Biochemist: The target is a GCN5-related N-acetyltransferase from Ktedonobacter: MTQNQTVFEVHTVAVEDTYVLRQSVLRPMQSLAECAYPEDHEPETLHAGCYLDGQLVGVGTIFREKREGSEAPSGWRVRGMAVSPEARGSGCGGSVLEVLLAHAEKHSPQEETFEVWCNGRVNVEGFYQRYGFQRYGDIFDVPPIGLHVVMVRHTQL

The starting binder is a nanobody, numbered sequentially along its chain: QVQLQESGGGLVQPGGSLRLSCAASGSISDFYAMGWYRQAPGKQREQVATILRDGFTGYADSVKGRFTISRDNAKNTVYLQMNSLKPEDTAVYYCNARDLLVPPGRPSSWGQGTQVTVSS

Co-folded model of the target and the binder:
């Protein structure tokens, strides 16, 4: 029985709802304004959030952007994946990512392959691997936020 | 909202196997993601396995190689085959379905859970 157990809900959110978690989890040394992305307001951009007991505890964003050097017909970039410490391990981050992946599939032609990619922080590479992302290329530093690696997921026809 | 009902839990010895089933009240071919989660007493619920609409399957590190998620669209059922069970696998197992191909704002569906106990 799930009655007294934490249940999370995932759905789309406004971009403004993402800023606090982007800052506190990903860029604690930066202002809230520095946590906005240029693509946040593009027509096909989607922001998703995970709520635990009514509190927003995870967020993520996906938008159209081909990875540099990619030969896929189209590409989608995941950015701003942030889960508060108390919700890590709960499946909340995975549920946000599922919403983002579903969005890419919904807005991509069924007869074309596409890829989903991110500049993933090295310490959470395993999270992305659970969803079919694989490392591409070398680790690189993104000051002041740290070490990253490109993670790529290819669709199957 | 589709209703989900888990079954197949029980008491099993270490090294044993169980197959969990999650029966849906409607078509599962439309769900983007279905999965299994588990929660042990006093612990946070954790994702165990996921199966995506395109057939991709993913597993938590603690169960890779021992558990297999699958689905049968004709029976509207998702399965979790659990082999080489360990006492650490003792938990209530929950099925989850997320219909992400309709307008945003809809909640996911959760089952009521089925108890798995691995004990000698």
């Amino acid at each position: 029985m799930t009655q007294n157990q934490t249940v999370f809900e995932v759905h789309t959110v406004a971009v403004e709802d993402t800023y606090v978690l982007r800052q506190s989890v990903l860029r604690p040394m930066q202002s809230l304004a520095e946590c906005a992305y240029p693509e946040d307001h593009e027509p096909e951009t989607l922001h998703a959030g995970c709520y635990l007991d009514g509190q927003l505890v995870g967020v993520g964003t996906i938008f159209r952007e081909k990875r540099e050097g990619s030969e896929a017909p189209s590409g989608w970039r995941v950015r701003g994946m942030a889960v508060s410490p108390e919700a890590r391990g709960s499946g909340c981050g995975g549920s946000v990512l599922e919403v983002l992946l579903a969005h890419a599939e919904k807005h991509s032609p069924q007869e074309e392959t596409f890829e989903v990619w991110c500049n993933g922080r090295v310490n959470v590479e395993g999270f992305y691997q659970r969803y079919g992302f694989q490392r591409y290329g070398d680790i690189f530093d993104v000051p002041p936020i740290g070490l990253h690696v490109v993670m790529v997921r290819h669709t199957q026809l | 909202q589709v209703q989900l009902q888990e079954s197949g839990g029980g008491l099993v010895q270490p090294g044993g196997s169980l197959r969990l089933s999650c029966a849906a009240s409607g078509s599962i071919s439309d769900f983007y993601a279905m999965g299994w989660y588990r929660q042990a007493p006093g612990k946070q619920r954790e994702q165990v396995a996921t199966i995506l609409r395109d057939g991709f399957t993913g597993y938590a590190d603690s169960v890779k190689g021992r558990f297999t998620i699958s689905r049968d669209n004709a029976k509207n059922t998702v399965y979790l085959q659990m082999n080489s069970l360990k006492p650490e696998d003792t938990a209530v197992y929950y099925c989850n379905a997320r219909d992400l191909l309709v307008p945003p704002g809809r909640p996911s569906s959760w089952g009521q859970g089925t108890q798995v106990t691995v004990s000698s």

Where does it sit?

Structural biologist: Its CDR loops cover the target helix from Ser95 to Glu105 and reach Tyr131 and Arg153, while its framework meets target Val7 and Phe8. All structures and outcomes here are computed, with nothing measured in a lab.

Biochemist: Take Ser108 to Asn in CDR3. The serine only grazes target Phe8 and Glu9.

Structural biologist: The calculation is indifferent, so the start remains our baseline, the best design so far. Asn108 hydrogen-bonds to the target's Phe8 backbone without evident benefit.

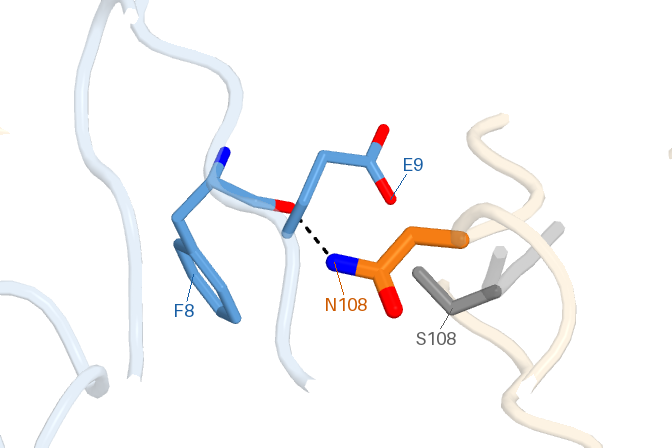
Ser108 to Asn, with the old side chain gray, the new one orange, and target Phe8 and Glu9 blue. Throughout, dashed lines are the polar contacts of just the one model drawn; the text counts only contacts that most of the models share.

Biochemist: And Arg106 to Phe? That CDR3 arginine has no lasting contact.

Structural biologist: It comes out about level, and the baseline stays. The ring lies against target Val10, His11, Thr12 and Val99, so added contact alone seems insufficient.

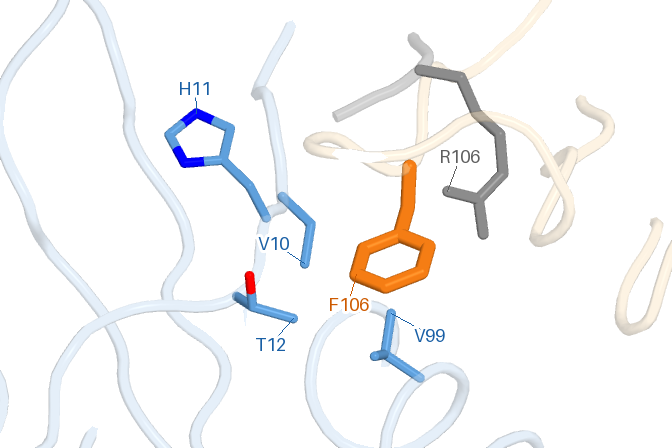
Arg106 to Phe, beside target Val10, His11, Thr12 and Val99.

Biochemist: What about Arg106 to Glu and Ser108 to Asn, plus Gly58 to Ser in CDR2, where glycine skims target Arg130?

Structural biologist: This variant is favored by the calculation and becomes the baseline. Ser58 meets target Tyr131, while Glu106 and Asn108 hydrogen-bond along the target strand from Glu9 to His11. That may anchor CDR3, though no single mutation can take the credit.

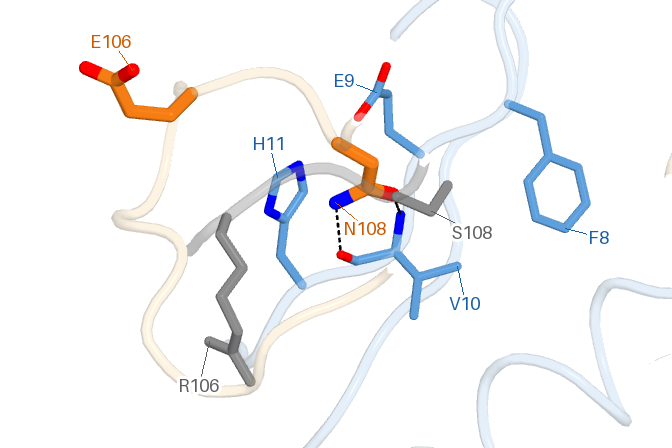
Ser108 to Asn and Arg106 to Glu, along target Phe8 through His11.

Biochemist: Asp54 in CDR2 forms a salt bridge with target Arg153. What does Asp54 to Asn do?

Structural biologist: The calculation strongly disfavors it, and no reliable pose emerges. Asparagine is similar in size but neutral, so the charge probably matters.

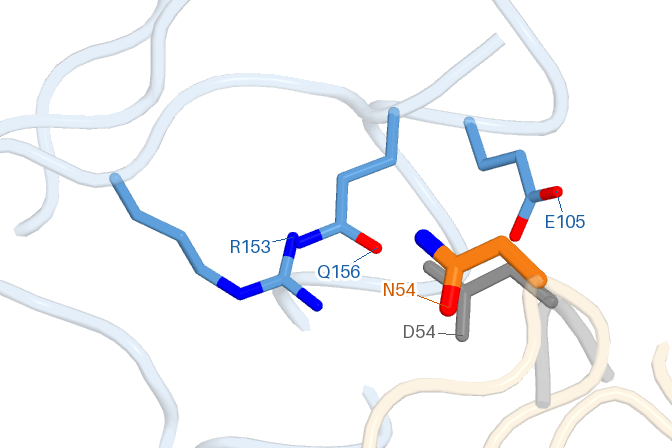
Asp54 to Asn, near target Glu105, Arg153 and Gln156.

Biochemist: How about Arg98 to Leu in CDR3? The arginine touches target Val10, hydrogen-bonds to Ser95's backbone and salt-bridges to target Glu98.

Structural biologist: It is favored and joins the baseline. Leucine rests against target Glu98 and Val99, suggesting that this helix face suits a compact nonpolar group better than a charged partner.

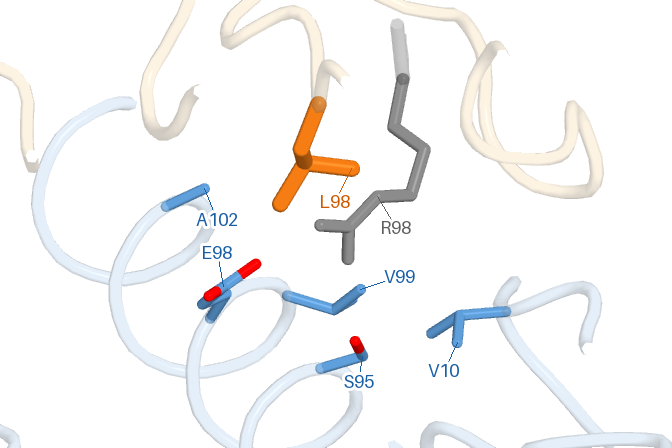
Arg98 to Leu, with target Val10, Ser95, Glu98 and Val99.

Biochemist: Consider Ser58 to Trp with Glu106 to Tyr. Ser58 now hydrogen-bonds to the target's Arg130 backbone, and Glu106 brushes target Val10 and His11.

Structural biologist: The pair is strongly disfavored. Trp58 touches target Arg130 without that bond, and Tyr106 reaches target Val10 and Val99. The pose shifts and framework Tyr37 loses its contacts, perhaps because the larger rings fit poorly.

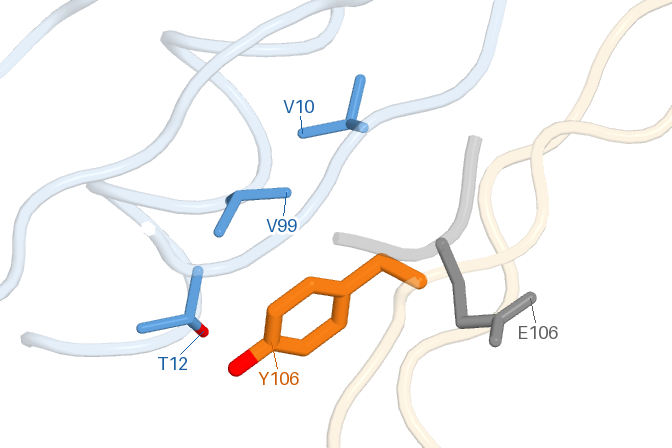
Glu106 to Tyr, beside target Val10, Thr12 and Val99.

Biochemist: And Glu106 to Lys together with Asp54 to Ser, at target Arg153's partner?

Structural biologist: Strongly disfavored by the calculation, with no dependable placement. Losing the salt bridge is a plausible cause, but the charge reversal may contribute.

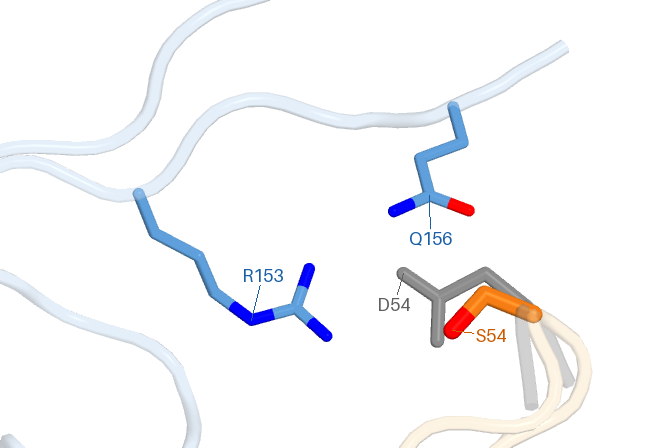
Asp54 to Ser, near target Arg153 and Gln156.

Biochemist: What of Tyr32 to Asp, Phe56 to Leu and Leu100 to Ala? Tyr32 in CDR1 covers target Glu98, Leu101, Ala102 and Glu105. Phe56 in CDR2 lies on target Arg130 through Gly132, and Leu100 in CDR3 on target Ala102.

Structural biologist: The calculation heavily disfavors them and cannot settle on a pose. All three shrink side chains at the interface, probably sacrificing nonpolar packing.

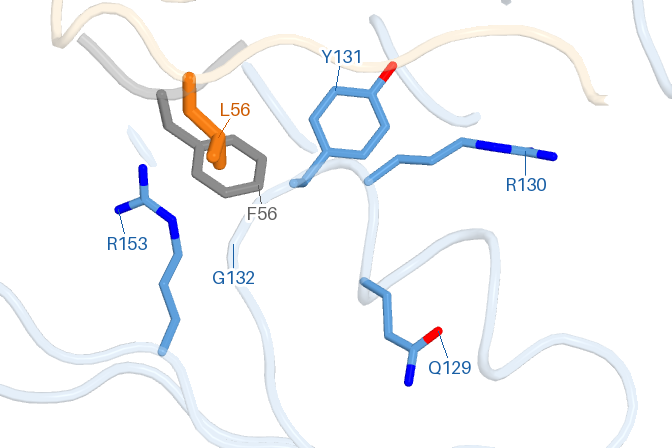
Phe56 to Leu, by target Gln129 through Gly132.

Biochemist: Now Leu52 to Phe, Tyr59 to Pro and Leu100 to Ile. In CDR2, Leu52 contacts target Tyr131 and Tyr59 grazes target Arg130; Leu100 still meets target Ala102.

Structural biologist: This set is strongly disfavored. Proline may distort the binder's strand, but without a trustworthy pose the contacts cannot tell us.

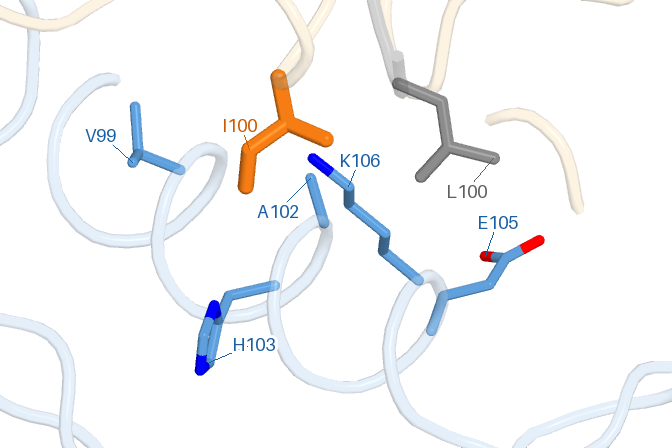
Leu100 to Ile, near target Val99, Ala102 and Glu105.

Biochemist: What about Thr50 to Leu with Pro103 to Arg? Thr50 in CDR2 now hardly reaches target Glu98 and Tyr131, and Pro103 in CDR3 has no stable partner.

Structural biologist: The pair is strongly favored by the calculation, and both enter the baseline. Leu50 sits against target Tyr131, which also gains a hydrogen bond from framework Gln47. Arg103 makes no lasting contact, so better packing around that ring is the likelier explanation, although the mutations are not separated.

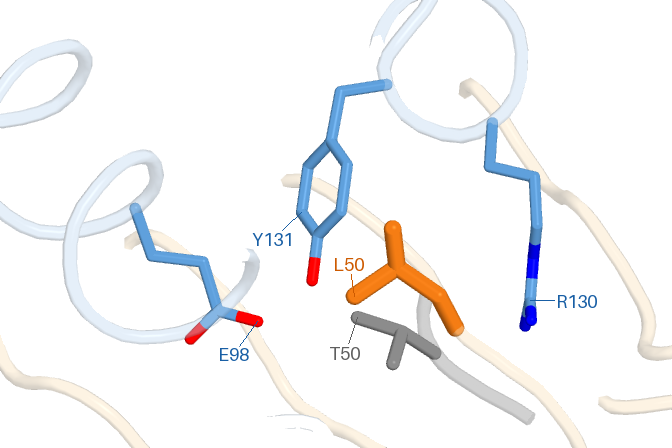
Thr50 to Leu, with target Glu98, Arg130 and Tyr131.

Biochemist: Take Phe56 to His, Asn96 to Ile and Asn108 to Met. Phe56 covers the target's Tyr131 patch, Asn96 in CDR3 skims target Glu98, and Asn108 hydrogen-bonds to the target's Val10 backbone.

Structural biologist: They are heavily disfavored, and the pose is uncertain. Histidine is more polar than phenylalanine and methionine lacks asparagine's amide, so several losses may combine.

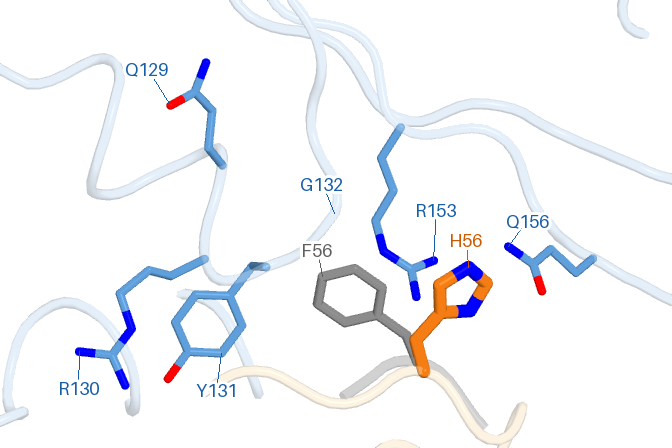
Phe56 to His, by target Arg130, Tyr131 and Gly132.

Biochemist: And Phe56 to Tyr alone, on that same patch?

Structural biologist: The calculation disfavors it. Tyrosine keeps the packing and adds hydrogen bonds to the target backbone at Gln129 and Gly132, so the contacts don't explain the decline. Stripping water from the hydroxyl may cost more than those bonds repay.

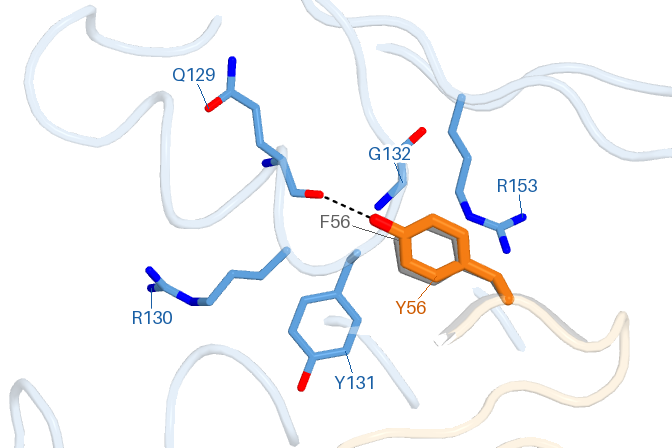
Phe56 to Tyr, beside target Gln129 through Gly132.

Biochemist: Suppose Phe56 to Leu comes with Tyr32 to Glu, where tyrosine rests on target Leu101, Ala102 and Glu105.

Structural biologist: That is strongly disfavored, leaving no credible pose. Both rings disappear, and the new acid may repel target Glu105.

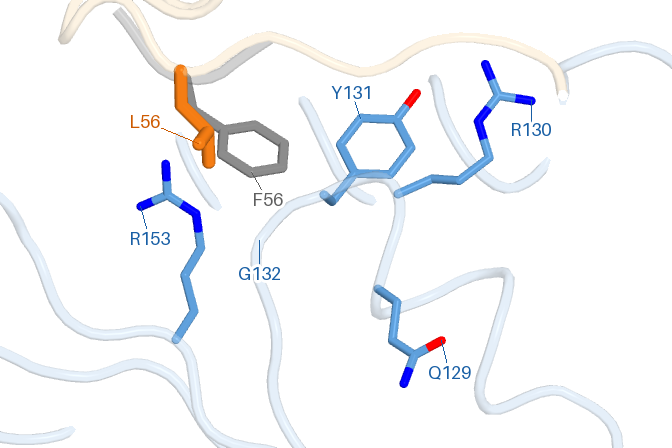
Phe56 to Leu, near target Arg130, Tyr131 and Gly132.

Biochemist: On that helix, what about Tyr32 to Phe with Leu98 to Lys? The leucine touches target Glu98 and Val99.

Structural biologist: The calculation disfavors this by a wide margin. Phe32 keeps tyrosine's contacts, while Lys98 hydrogen-bonds to target Ser95 and salt-bridges to target Glu98 but leaves Val99. Suspicion falls on lysine, which resembles the earlier arginine, though the missing hydroxyl could matter.

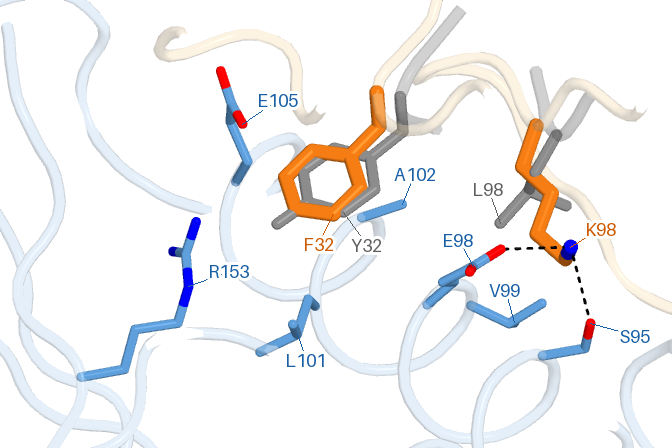
Tyr32 to Phe and Leu98 to Lys, with target Ser95, Glu98, Val99 and Glu105.

Biochemist: How does Ser58 to Asp fare, given serine's bond to the target's Arg130 backbone?

Structural biologist: It is disfavored. A salt bridge to Arg130 replaces that bond, and binder Gln47 loses its hydrogen bond to target Tyr131. The charge pair apparently fails to compensate.

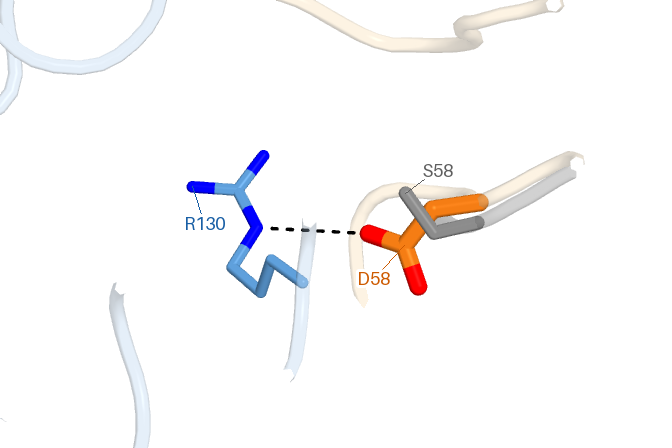
Ser58 to Asp, beside target Arg130.

Biochemist: And Leu50 to Gln with Asn108 to Leu? They currently engage target Tyr131 and Val10, respectively.

Structural biologist: Strongly disfavored by the calculation. Gln50 hydrogen-bonds to target Arg130 and Tyr131, while Leu108 touches target Phe8 and loses the Val10 bonds. Each mutation may put unsuitable polarity at its site.

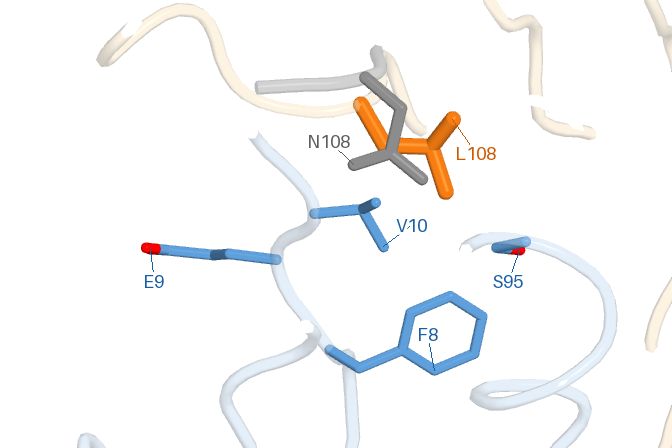
Asn108 to Leu, near target Phe8, Glu9 and Val10.

Biochemist: What about Tyr32 to Ile and Leu98 to Asp, both facing the target helix, with Asn108 to Tyr at target Val10?

Structural biologist: The calculation strongly disfavors the combination and gives no reliable pose. Asp98 may repel target Glu98, but the other mutations could also be responsible.

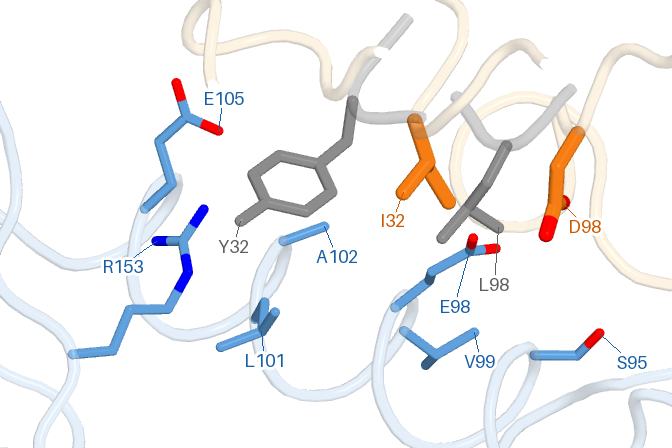
Tyr32 to Ile and Leu98 to Asp, with target Glu98, Val99, Leu101 and Ala102.

Biochemist: Which design is best overall?

Structural biologist: The one carrying Leu50, Ser58, Leu98, Arg103, Glu106 and Asn108. It is strongly favored over the start and has a confidently predicted interface: QVQLQESGGGLVQPGGSLRLSCAASGSISDFYAMGWYRQAPGKQREQVALILRDGFTSYADSVKGRFTISRDNAKNTVYLQMNSLKPEDTAVYYCNALDLLVRPGEPNSWGQGTQVTVSS

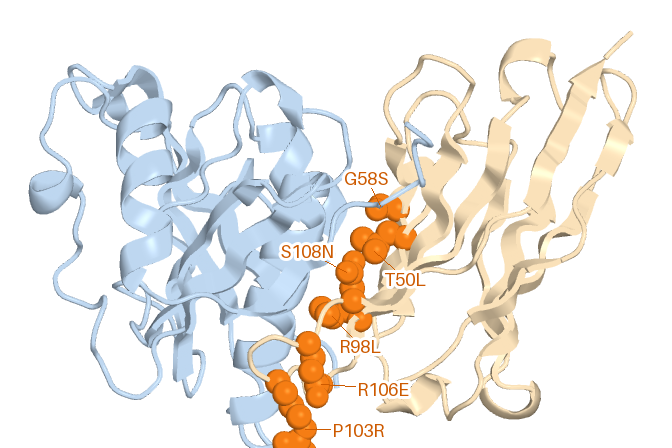
The final complex, with the target pale blue, the binder pale orange and side chains that differ from the start as orange spheres.

Biochemist: So what does this target want from a binder?

Structural biologist: The predictions favor nonpolar packing on two patches: binder Tyr32, Leu98 and Leu100 along the helix from target Glu98 to Glu105, and binder Leu50 and Phe56 around target Tyr131. They also favor specific polar partners: acidic Asp54 for target Arg153, small Ser58 for the target's Arg130 backbone, and Asn108's amide for the target's Val10 backbone. The evidence is cleanest at binder positions 54, 56, 58 and 98, where single mutations shift the outcome.

They argue against neutralizing binder position 54, adding a hydroxyl at 56, or placing an acid at 58 or a charge at 98. Less directly, they warn against losing the rings of binder Tyr32 and Phe56. An extra hydrogen bond or salt bridge does not by itself improve predicted binding.